The target is a cyanophycin synthetase family protein from Slackia sp.

Target sequence: MTVRPDRIVADIRVADEACVLTSEDMIDKALSRYPHLLDHACVNDRGETFGAVASRTSVAHLVEHMTIEGQARLSSGAKRLFVGKTSWTNRAKLLARVEISYEDDLVALSSLRAAVLFADYLLREREEENSSRR

Starting minibinder sequence: GPPDEYYSVYWPKDKKERARAFLRERGKDTPEIRRELLRLIVDNPGLDFDEILASFQEFLDENY

A model of the two together, with the target as the first chain:
Amino acid sequence: MTVRPDRIVADIRVADEACVLTSEDMIDKALSRYPHLLDHACVNDRGETFGAVASRTSVAHLVEHMTIEGQARLSSGAKRLFVGKTSWTNRAKLLARVEISYEDDLVALSSLRAAVLFADYLLREREEENSSRR
Amino acid sequence: GPPDEYYSVYWPKDKKERARAFLRERGKDTPEIRRELLRLIVDNPGLDFDEILASFQEFLDENY
Repeated sequence: MTVRPDRIVADIRVADEACVLTSEDMIDKALSRYPHLLDHACVNDRGETFGAVASRTSVAHLVEHMTIEGQARLSSGAKRLFVGKTSWTNRAKLLARVEISYEDDLVALSSLRAAVLFADYLLREREEENSSRR
Repeated sequence: GPPDEYYSVYWPKDKKERARAFLRERGKDTPEIRRELLRLIVDNPGLDFDEILASFQEFLDENY
């Protein structure tokens, strides 16, 4: 994870192909902690908000939006826009890059860590649920 | 398949309302033009909001 003057850059390795995409259940659970996710403006192939792709997008993309909302929540009195970008740097190796603008670098890093840990928790919970249905 | 990149903007409510009003006043509140505004914002994180709107006005004058 790298901090630059205008943004944080994080490389995220996805554990395996089963962990690449979000699911509807994951998003339902994510909304309990990040209630505004679906309304975030987002340039994507389905619409104008994260909500247009949320139930089937990359997990790194979900981490980006959770980090943005995490910062916005902690930015009391702030009138600043937060921006982000998510891309695959090496899709074959399951390596994604998330770039997040920040107001306070410590808040941004804390928000990103919380988002990554929560996404990891949701993926593990999904894996456990799938295994128990045999 | 899904795009290789996504761009995101979190709007304070007052700025979202100002951006939509800006576009509506000019008859430009369309999905295509809203997408271009988001791209300019993401590409220029150092500009304040008034500078963003001024730059976008120039973009509109040249392209729309």

Every structure and binding outcome described here is a computational prediction, not a measurement.

Pro45Thr and Phe49His on the binder leave predicted binding level with the starting design. In a binder loop, Pro45 only grazes the target, while threonine hydrogen-bonds to target Arg7 and rests against Val83. Binder position 49, in the third helix, makes no lasting contact either way. Neither edit is kept.

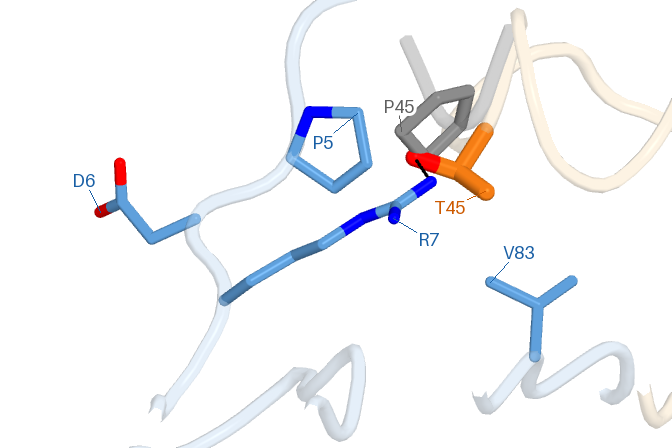
Pro45Thr near target Asp6, Arg7 and Val83, with the old side chain gray, the new one orange and target residues blue. Only one of the repeated predictions is pictured each time, with dashes for its possible hydrogen bonds; only those that persist from model to model count as bonds in the text.

Tyr7Trp is likely a wash and is not kept. On the binder's strand, both residues form a backbone hydrogen bond with target Val43 and lie against Val43 and Lys85. The larger ring finds no new partner.

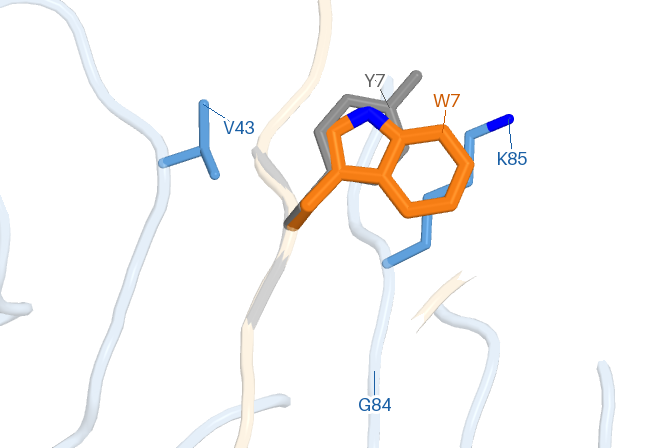
Tyr7Trp beside target Val43, Gly84 and Lys85.

The variant with Ser8Lys and Arg35Thr shows a loss in predicted affinity and is dropped. Binder Ser8 hydrogen-bonds to target Glu64 and His65, while Arg35, in the binder's second helix, touches target Val43. The variant cannot be placed reliably on the target. Lysine may be too long for the serine's site, though either edit could be responsible.

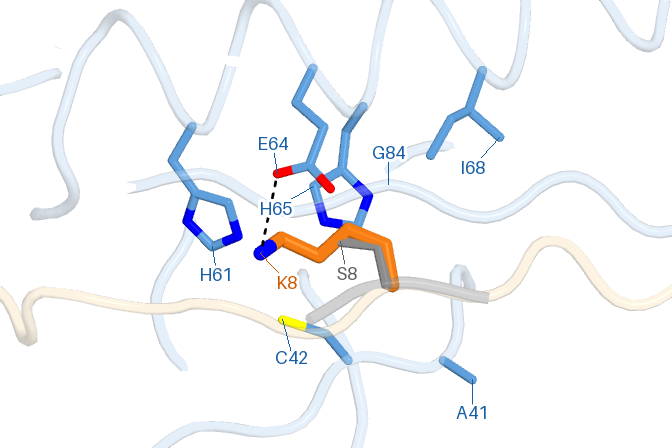
Ser8Lys among target His61, Glu64, His65 and Gly84.

Ser8Asn, Pro12Gln and Arg34Leu take predicted binding down from the best design so far, with no dependable bound structure. They replace the small serine, a loop proline lying against target Lys79, Arg80 and Leu81, and a helix arginine that forms a salt bridge with target Glu48. Their effects cannot be separated, and all are discarded.

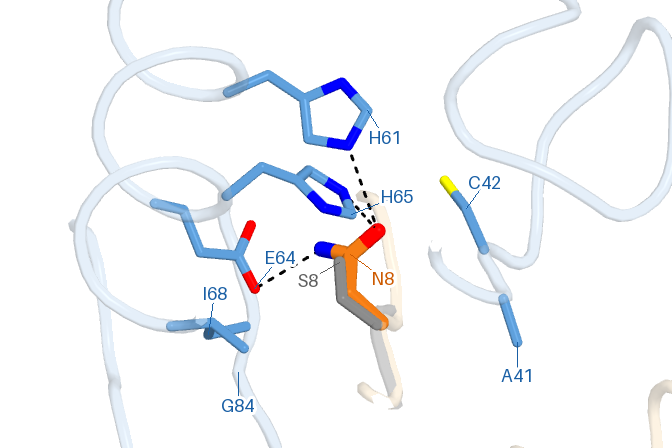
Ser8Asn among target His61, Glu64, His65 and Gly84.

Tyr6Ser, Tyr7Leu and Ser8Gln together are likely a setback and are not kept. Binder Tyr6 normally sits against target Asn44 and His61 and hydrogen-bonds to Thr57. With two rings gone from the strand and a longer side chain at position 8, the binder's placement becomes uncertain, perhaps because the strand no longer matches the target's shape.

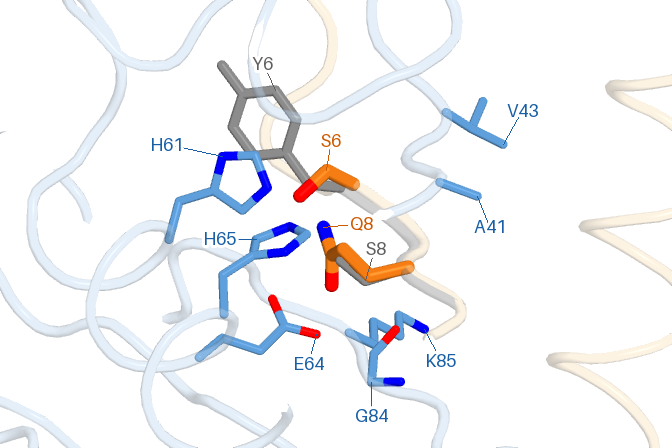
Ser8Gln and Tyr6Ser near target Val43, His61, Glu64 and His65.

Modelled against the target, the variant with Lys15Arg and Arg34Glu loses affinity and is dropped. Lys15, in the binder's first helix, had hydrogen-bonded to the backbone of target Lys79, and binder Arg34 had paired with target Glu48. Putting an acid opposite that glutamate plausibly causes repulsion, but neither edit is tested alone and there is no reliable structure to inspect.

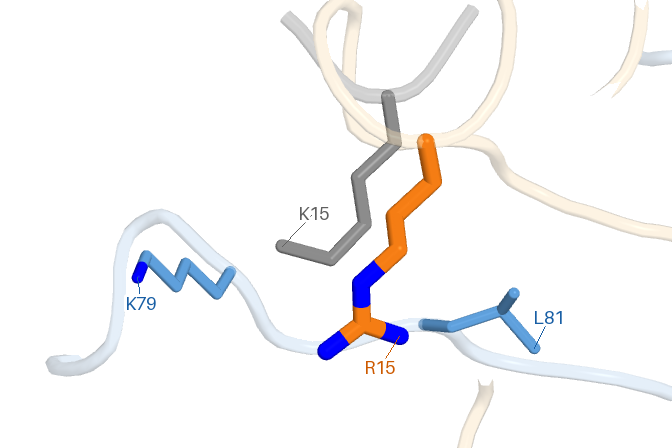
Lys15Arg beside target Lys79 and Leu81.

Tyr7Phe leaves predicted binding flat and is not kept. Phenylalanine preserves the backbone bond to target Val43 and the contacts with Val43 and Lys85, so the tyrosine hydroxyl appears dispensable.

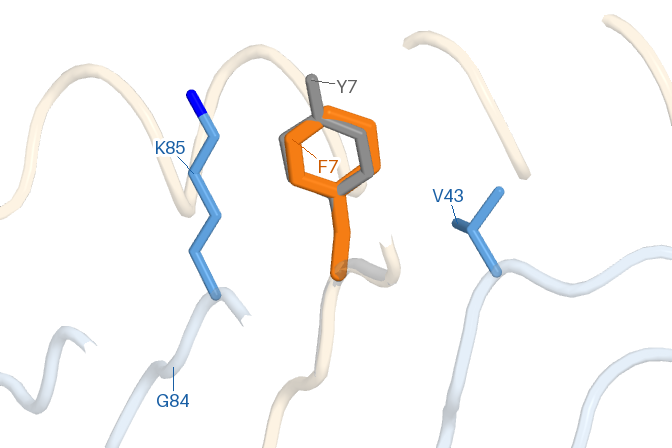
Tyr7Phe beside target Val43, Gly84 and Lys85.

Glu5Arg, Tyr6Asn and Ser8Asn are likely a step back and are discarded. Binder Glu5, just before the strand, had formed a salt bridge with target Lys85, which arginine cannot do. The variant also gives up the ring at position 6 and the serine at 8. It has no trustworthy placement, and the cost cannot be assigned to one edit.

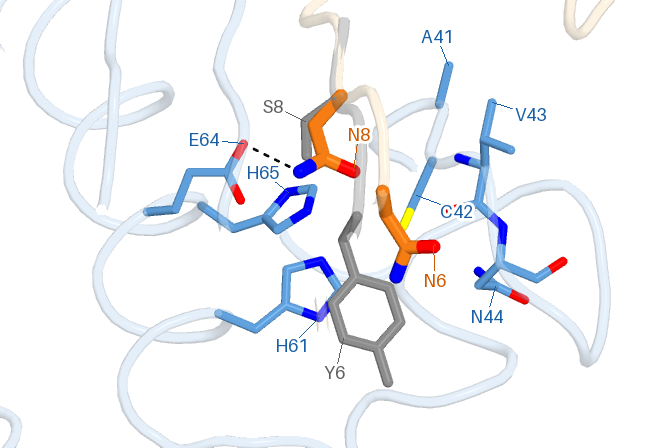
Ser8Asn and Tyr6Asn near target Asn44, His61, Glu64 and His65.

The variant with Asp4Glu, Tyr6Phe and Val42Phe shows about the same predicted affinity and is not kept. Binder Glu4 retains the backbone bond to target Trp88. Binder Phe6 loses the hydrogen bond to target Thr57 but stays against Asn44 and His61 and adds Cys42. In the binder's second helix, Phe42 reaches beyond target Val83 to Arg7, Gly84 and Lys85. A ring may be enough at position 6, unless gains and losses are cancelling.

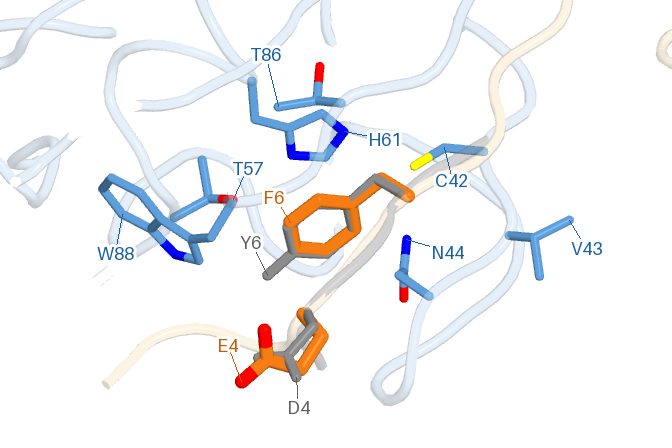
Tyr6Phe and Asp4Glu near target Asn44, Thr57, His61 and Trp88.

Tyr7Arg raises predicted binding and is carried forward in the best design so far. The binder's new arginine keeps the backbone bond and packing with target Val43, but puts a positive charge close to target Lys85. That would ordinarily be unfavorable, so the contacts do not explain the gain.

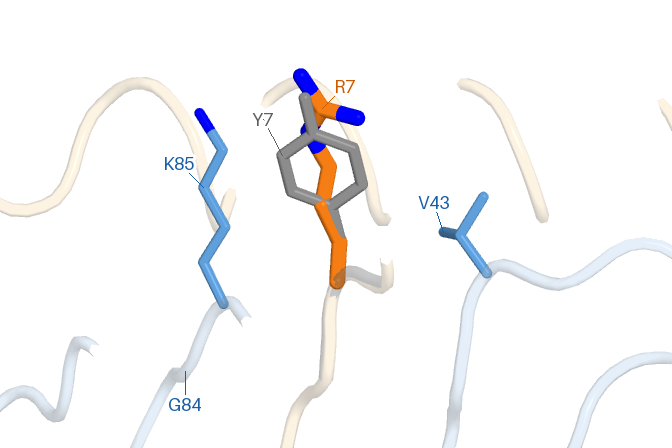
Tyr7Arg beside target Val43, Gly84 and Lys85.

Pro3Glu, Asp4Gln and Leu47Asp are likely an improvement, and all are kept. Where binder Pro3 simply touched target Asp45, glutamate also meets Asn44 and hydrogen-bonds to the Asp45 backbone, despite the like charges. Binder Asp4 only brushed the target in the preceding design, whereas glutamine lies against target Trp88 and hydrogen-bonds to its backbone. Binder loop position 47 has no stable contact before or after.

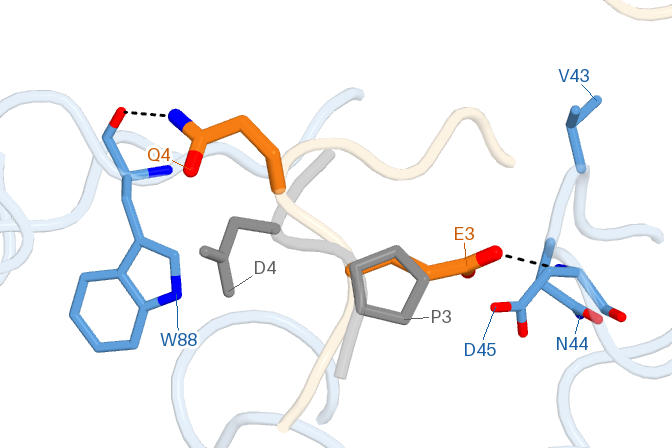
Pro3Glu and Asp4Gln near target Asn44, Asp45 and Trp88.

Variant Gln4Asp shows no real change in predicted affinity, so glutamine stays. Aspartate holds the backbone-to-backbone bond with target Trp88 but loses glutamine's other contacts there. This reversal suggests that the previous gain owes more to binder Glu3 or Asp47 than to Gln4.

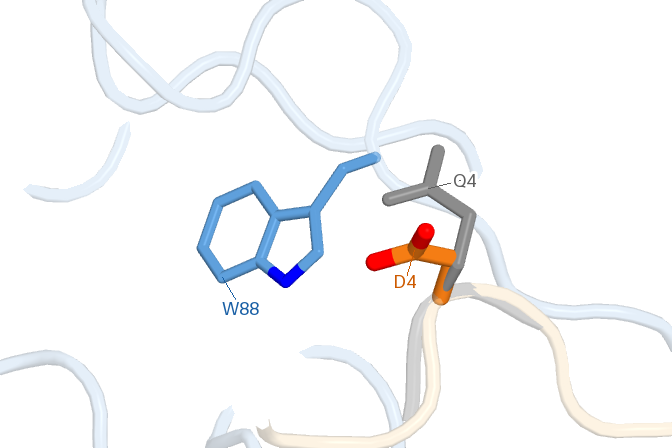
Gln4Asp beside target Trp88.

Glu5Asp and Tyr10Arg lift predicted binding above the best design so far, and both are carried forward. On the binder's strand, Arg10 keeps tyrosine's contacts with target His40, Ile68 and Ala72 and its backbone bond to Phe82, and adds a salt bridge with Glu69. Arginine seems suited here because its hydrocarbon stem can pack while its charged tip reaches the acid. The shorter binder Asp5 loses the salt bridge to target Lys85, while binder Glu3 shifts to pair with target Arg91.

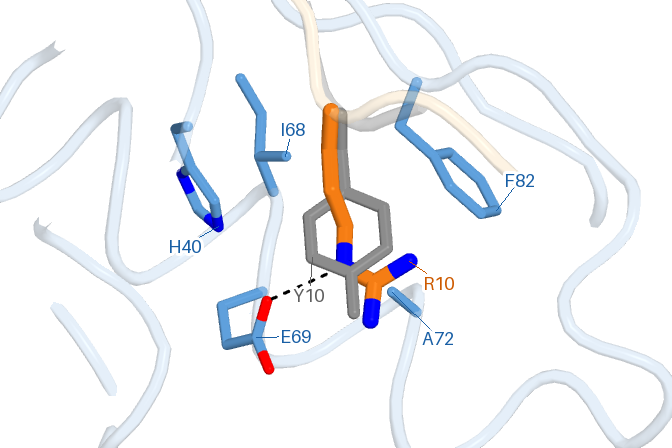
Tyr10Arg among target His40, Ile68, Glu69, Ala72 and Phe82.

Asp5Glu is likely a wash, and aspartate stays. The salt bridge to target Lys85 returns, but binder Glu3 loses target Arg91 and binder Gly1 loses its bond to target Asp45. Since either acid serves at position 5, Tyr10Arg probably accounts for the preceding gain.

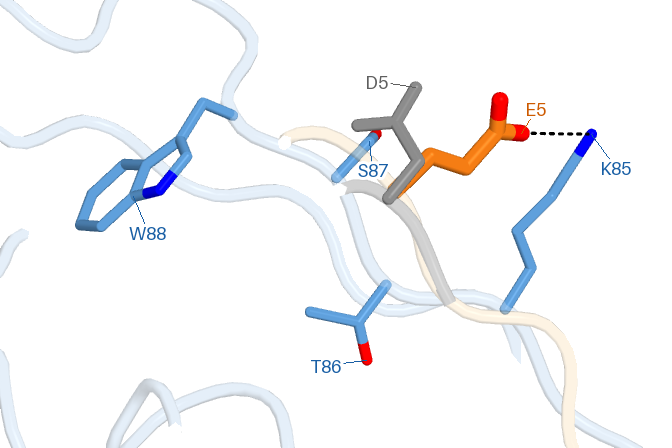
Asp5Glu beside target Lys85, Thr86, Ser87 and Trp88.

The variant with Tyr6Leu, Arg7Tyr and Pro12Glu has lower computed affinity and is dropped. Binder Leu6 still meets target Asn44 and His61 but cannot hydrogen-bond to Thr57. Binder Glu12 only skims the target loop where proline had settled against Lys79, Arg80 and Leu81. Arg7Tyr also undoes an earlier favorable edit, so any of the three may contribute.

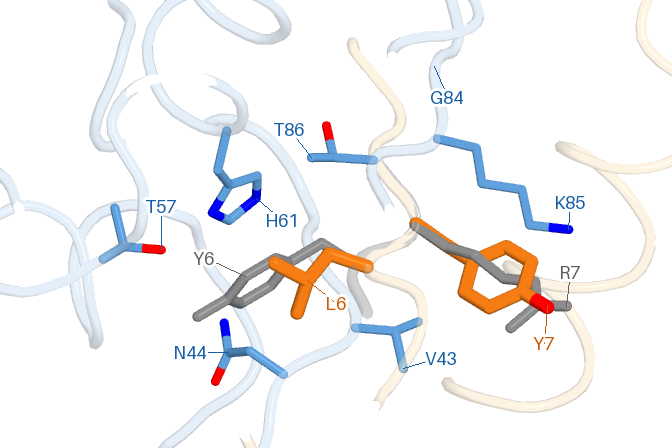
Tyr6Leu and Arg7Tyr near target Val43, Asn44, Thr57, His61 and Lys85.

Trp11Phe and Leu38Phe bring predicted binding down and are not kept. Just past the strand, binder Phe11 still touches target Leu81 and adds Ala41. In the second helix, binder Phe38 covers target Ala41 and Val43 as leucine did. However, the salt bridge from binder Arg10 to target Glu69 disappears, suggesting that the altered packing disturbs a useful neighbor.

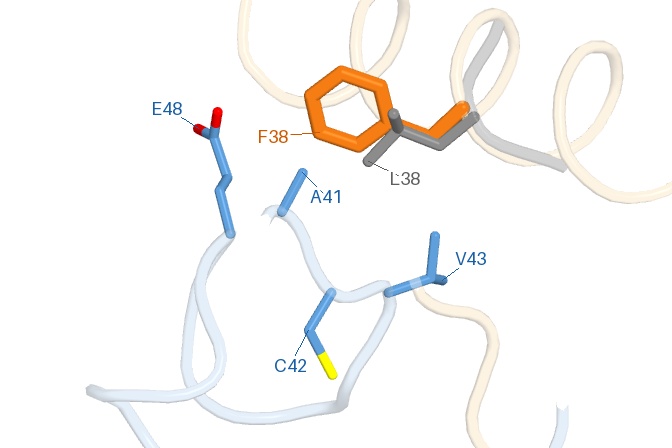
Leu38Phe near target Ala41, Cys42, Val43 and Glu48.

Asp5Tyr, Tyr6Asn and Arg34Ile are likely a major setback and are discarded. They replace the binder's acid beside target Ser87, its ring against target Asn44 and His61, and its charged partner for target Glu48. No reliable complex emerges. The result fits earlier losses involving binder positions 6 and 34, though neither is ever edited alone.

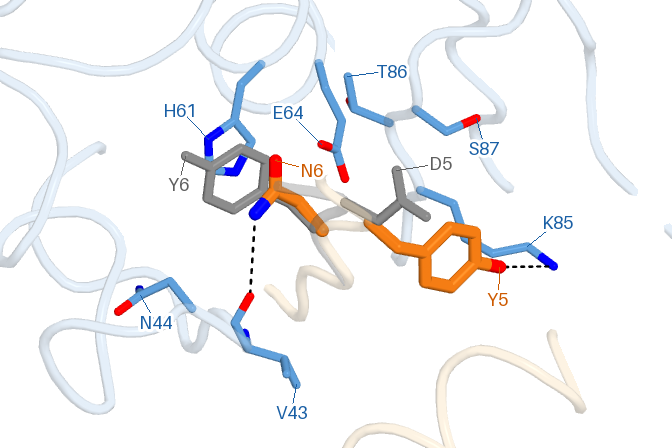
Tyr6Asn and Asp5Tyr near target Asn44, His61, Lys85 and Ser87.

Variant Gly1Gln shows a loss in predicted affinity, so glycine stays. The backbone of binder Gly1 hydrogen-bonds to target Asp45, whereas glutamine finds no steady partner. Binder Gln4 also loses its hold on target Asn44 and Asp45. Glycine's flexibility may be what lets this end of the chain settle against the target loop.

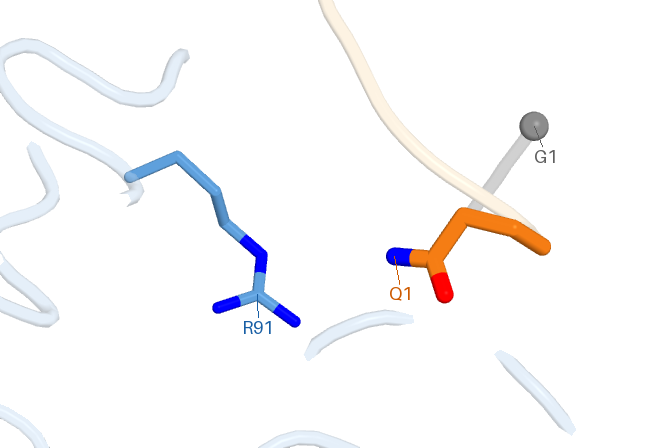
Gly1Gln with target Arg91, the old binder laid onto the new pose.

Arg10Phe, Lys15Trp and Pro31Asn send predicted binding far below the best design so far and are dropped. Binder Phe10 retains the packing against target His40, Ile68 and Ala72 but cannot pair with Glu69. Binder Trp15 still touches target Leu81 but loses the hydrogen bond to the Lys79 backbone, and binder Trp11 and Phe49 come away from that leucine. Binder position 31, in the second helix, hardly reaches the target either way. The lost polar contacts are plausible causes, but their shares are unknown.

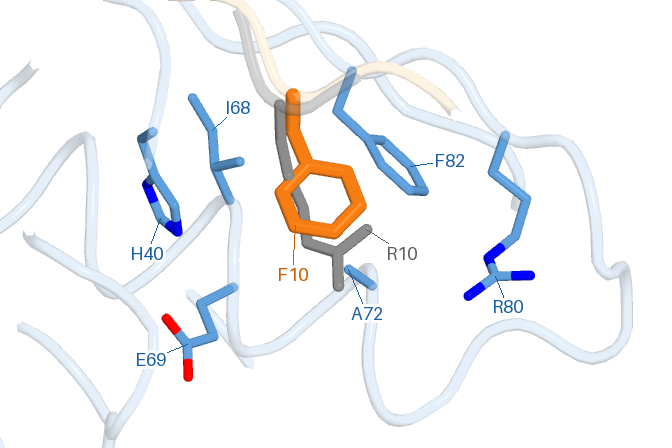
Arg10Phe among target His40, Ile68, Glu69, Ala72 and Phe82.

The best design overall carries Pro3Glu, Asp4Gln, Glu5Asp, Tyr7Arg, Tyr10Arg and Leu47Asp. It is predicted to bind far better than the start, with a confidently modelled interface.

Final sequence: GPEQDYRSVRWPKDKKERARAFLRERGKDTPEIRRELLRLIVDNPGDDFDEILASFQEFLDENY

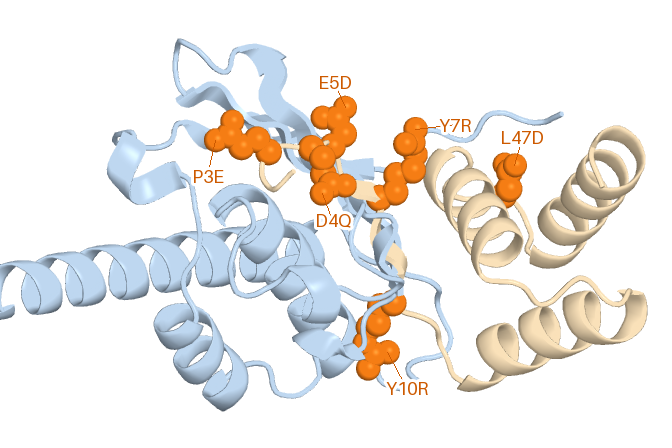
The whole final complex, with the target pale blue, the binder pale orange and side chains that differ from the start as orange spheres.

The predictions favor a binder whose strand, at positions 6 to 10, makes backbone hydrogen bonds with target Ala41 and Val43 on one side and Phe82, Gly84 and Thr86 on the other. Along that strand they favor an aromatic ring at 6, a small serine at 8 facing target Glu64 and His65, and arginine over an aromatic residue at both 7 and 10. Binder Arg10 offers the clearest chemical lesson, preserving the packing while adding a salt bridge to target Glu69.

Around the strand, the favored binder keeps Gly1 by target Asp45, Trp11, Pro12 and Lys15 along the target's Lys79 to Leu81 loop, Arg34 opposite target Glu48, and Leu38 over target Ala41 and Val43. Binder positions 4 and 5 tolerate modest polar swaps. The predictions argue against glutamine at 1 and, on the evidence of combined edits only, against enlarging Ser8, removing the ring at 6, replacing Pro12 or giving up the positive charge at 10 or 34.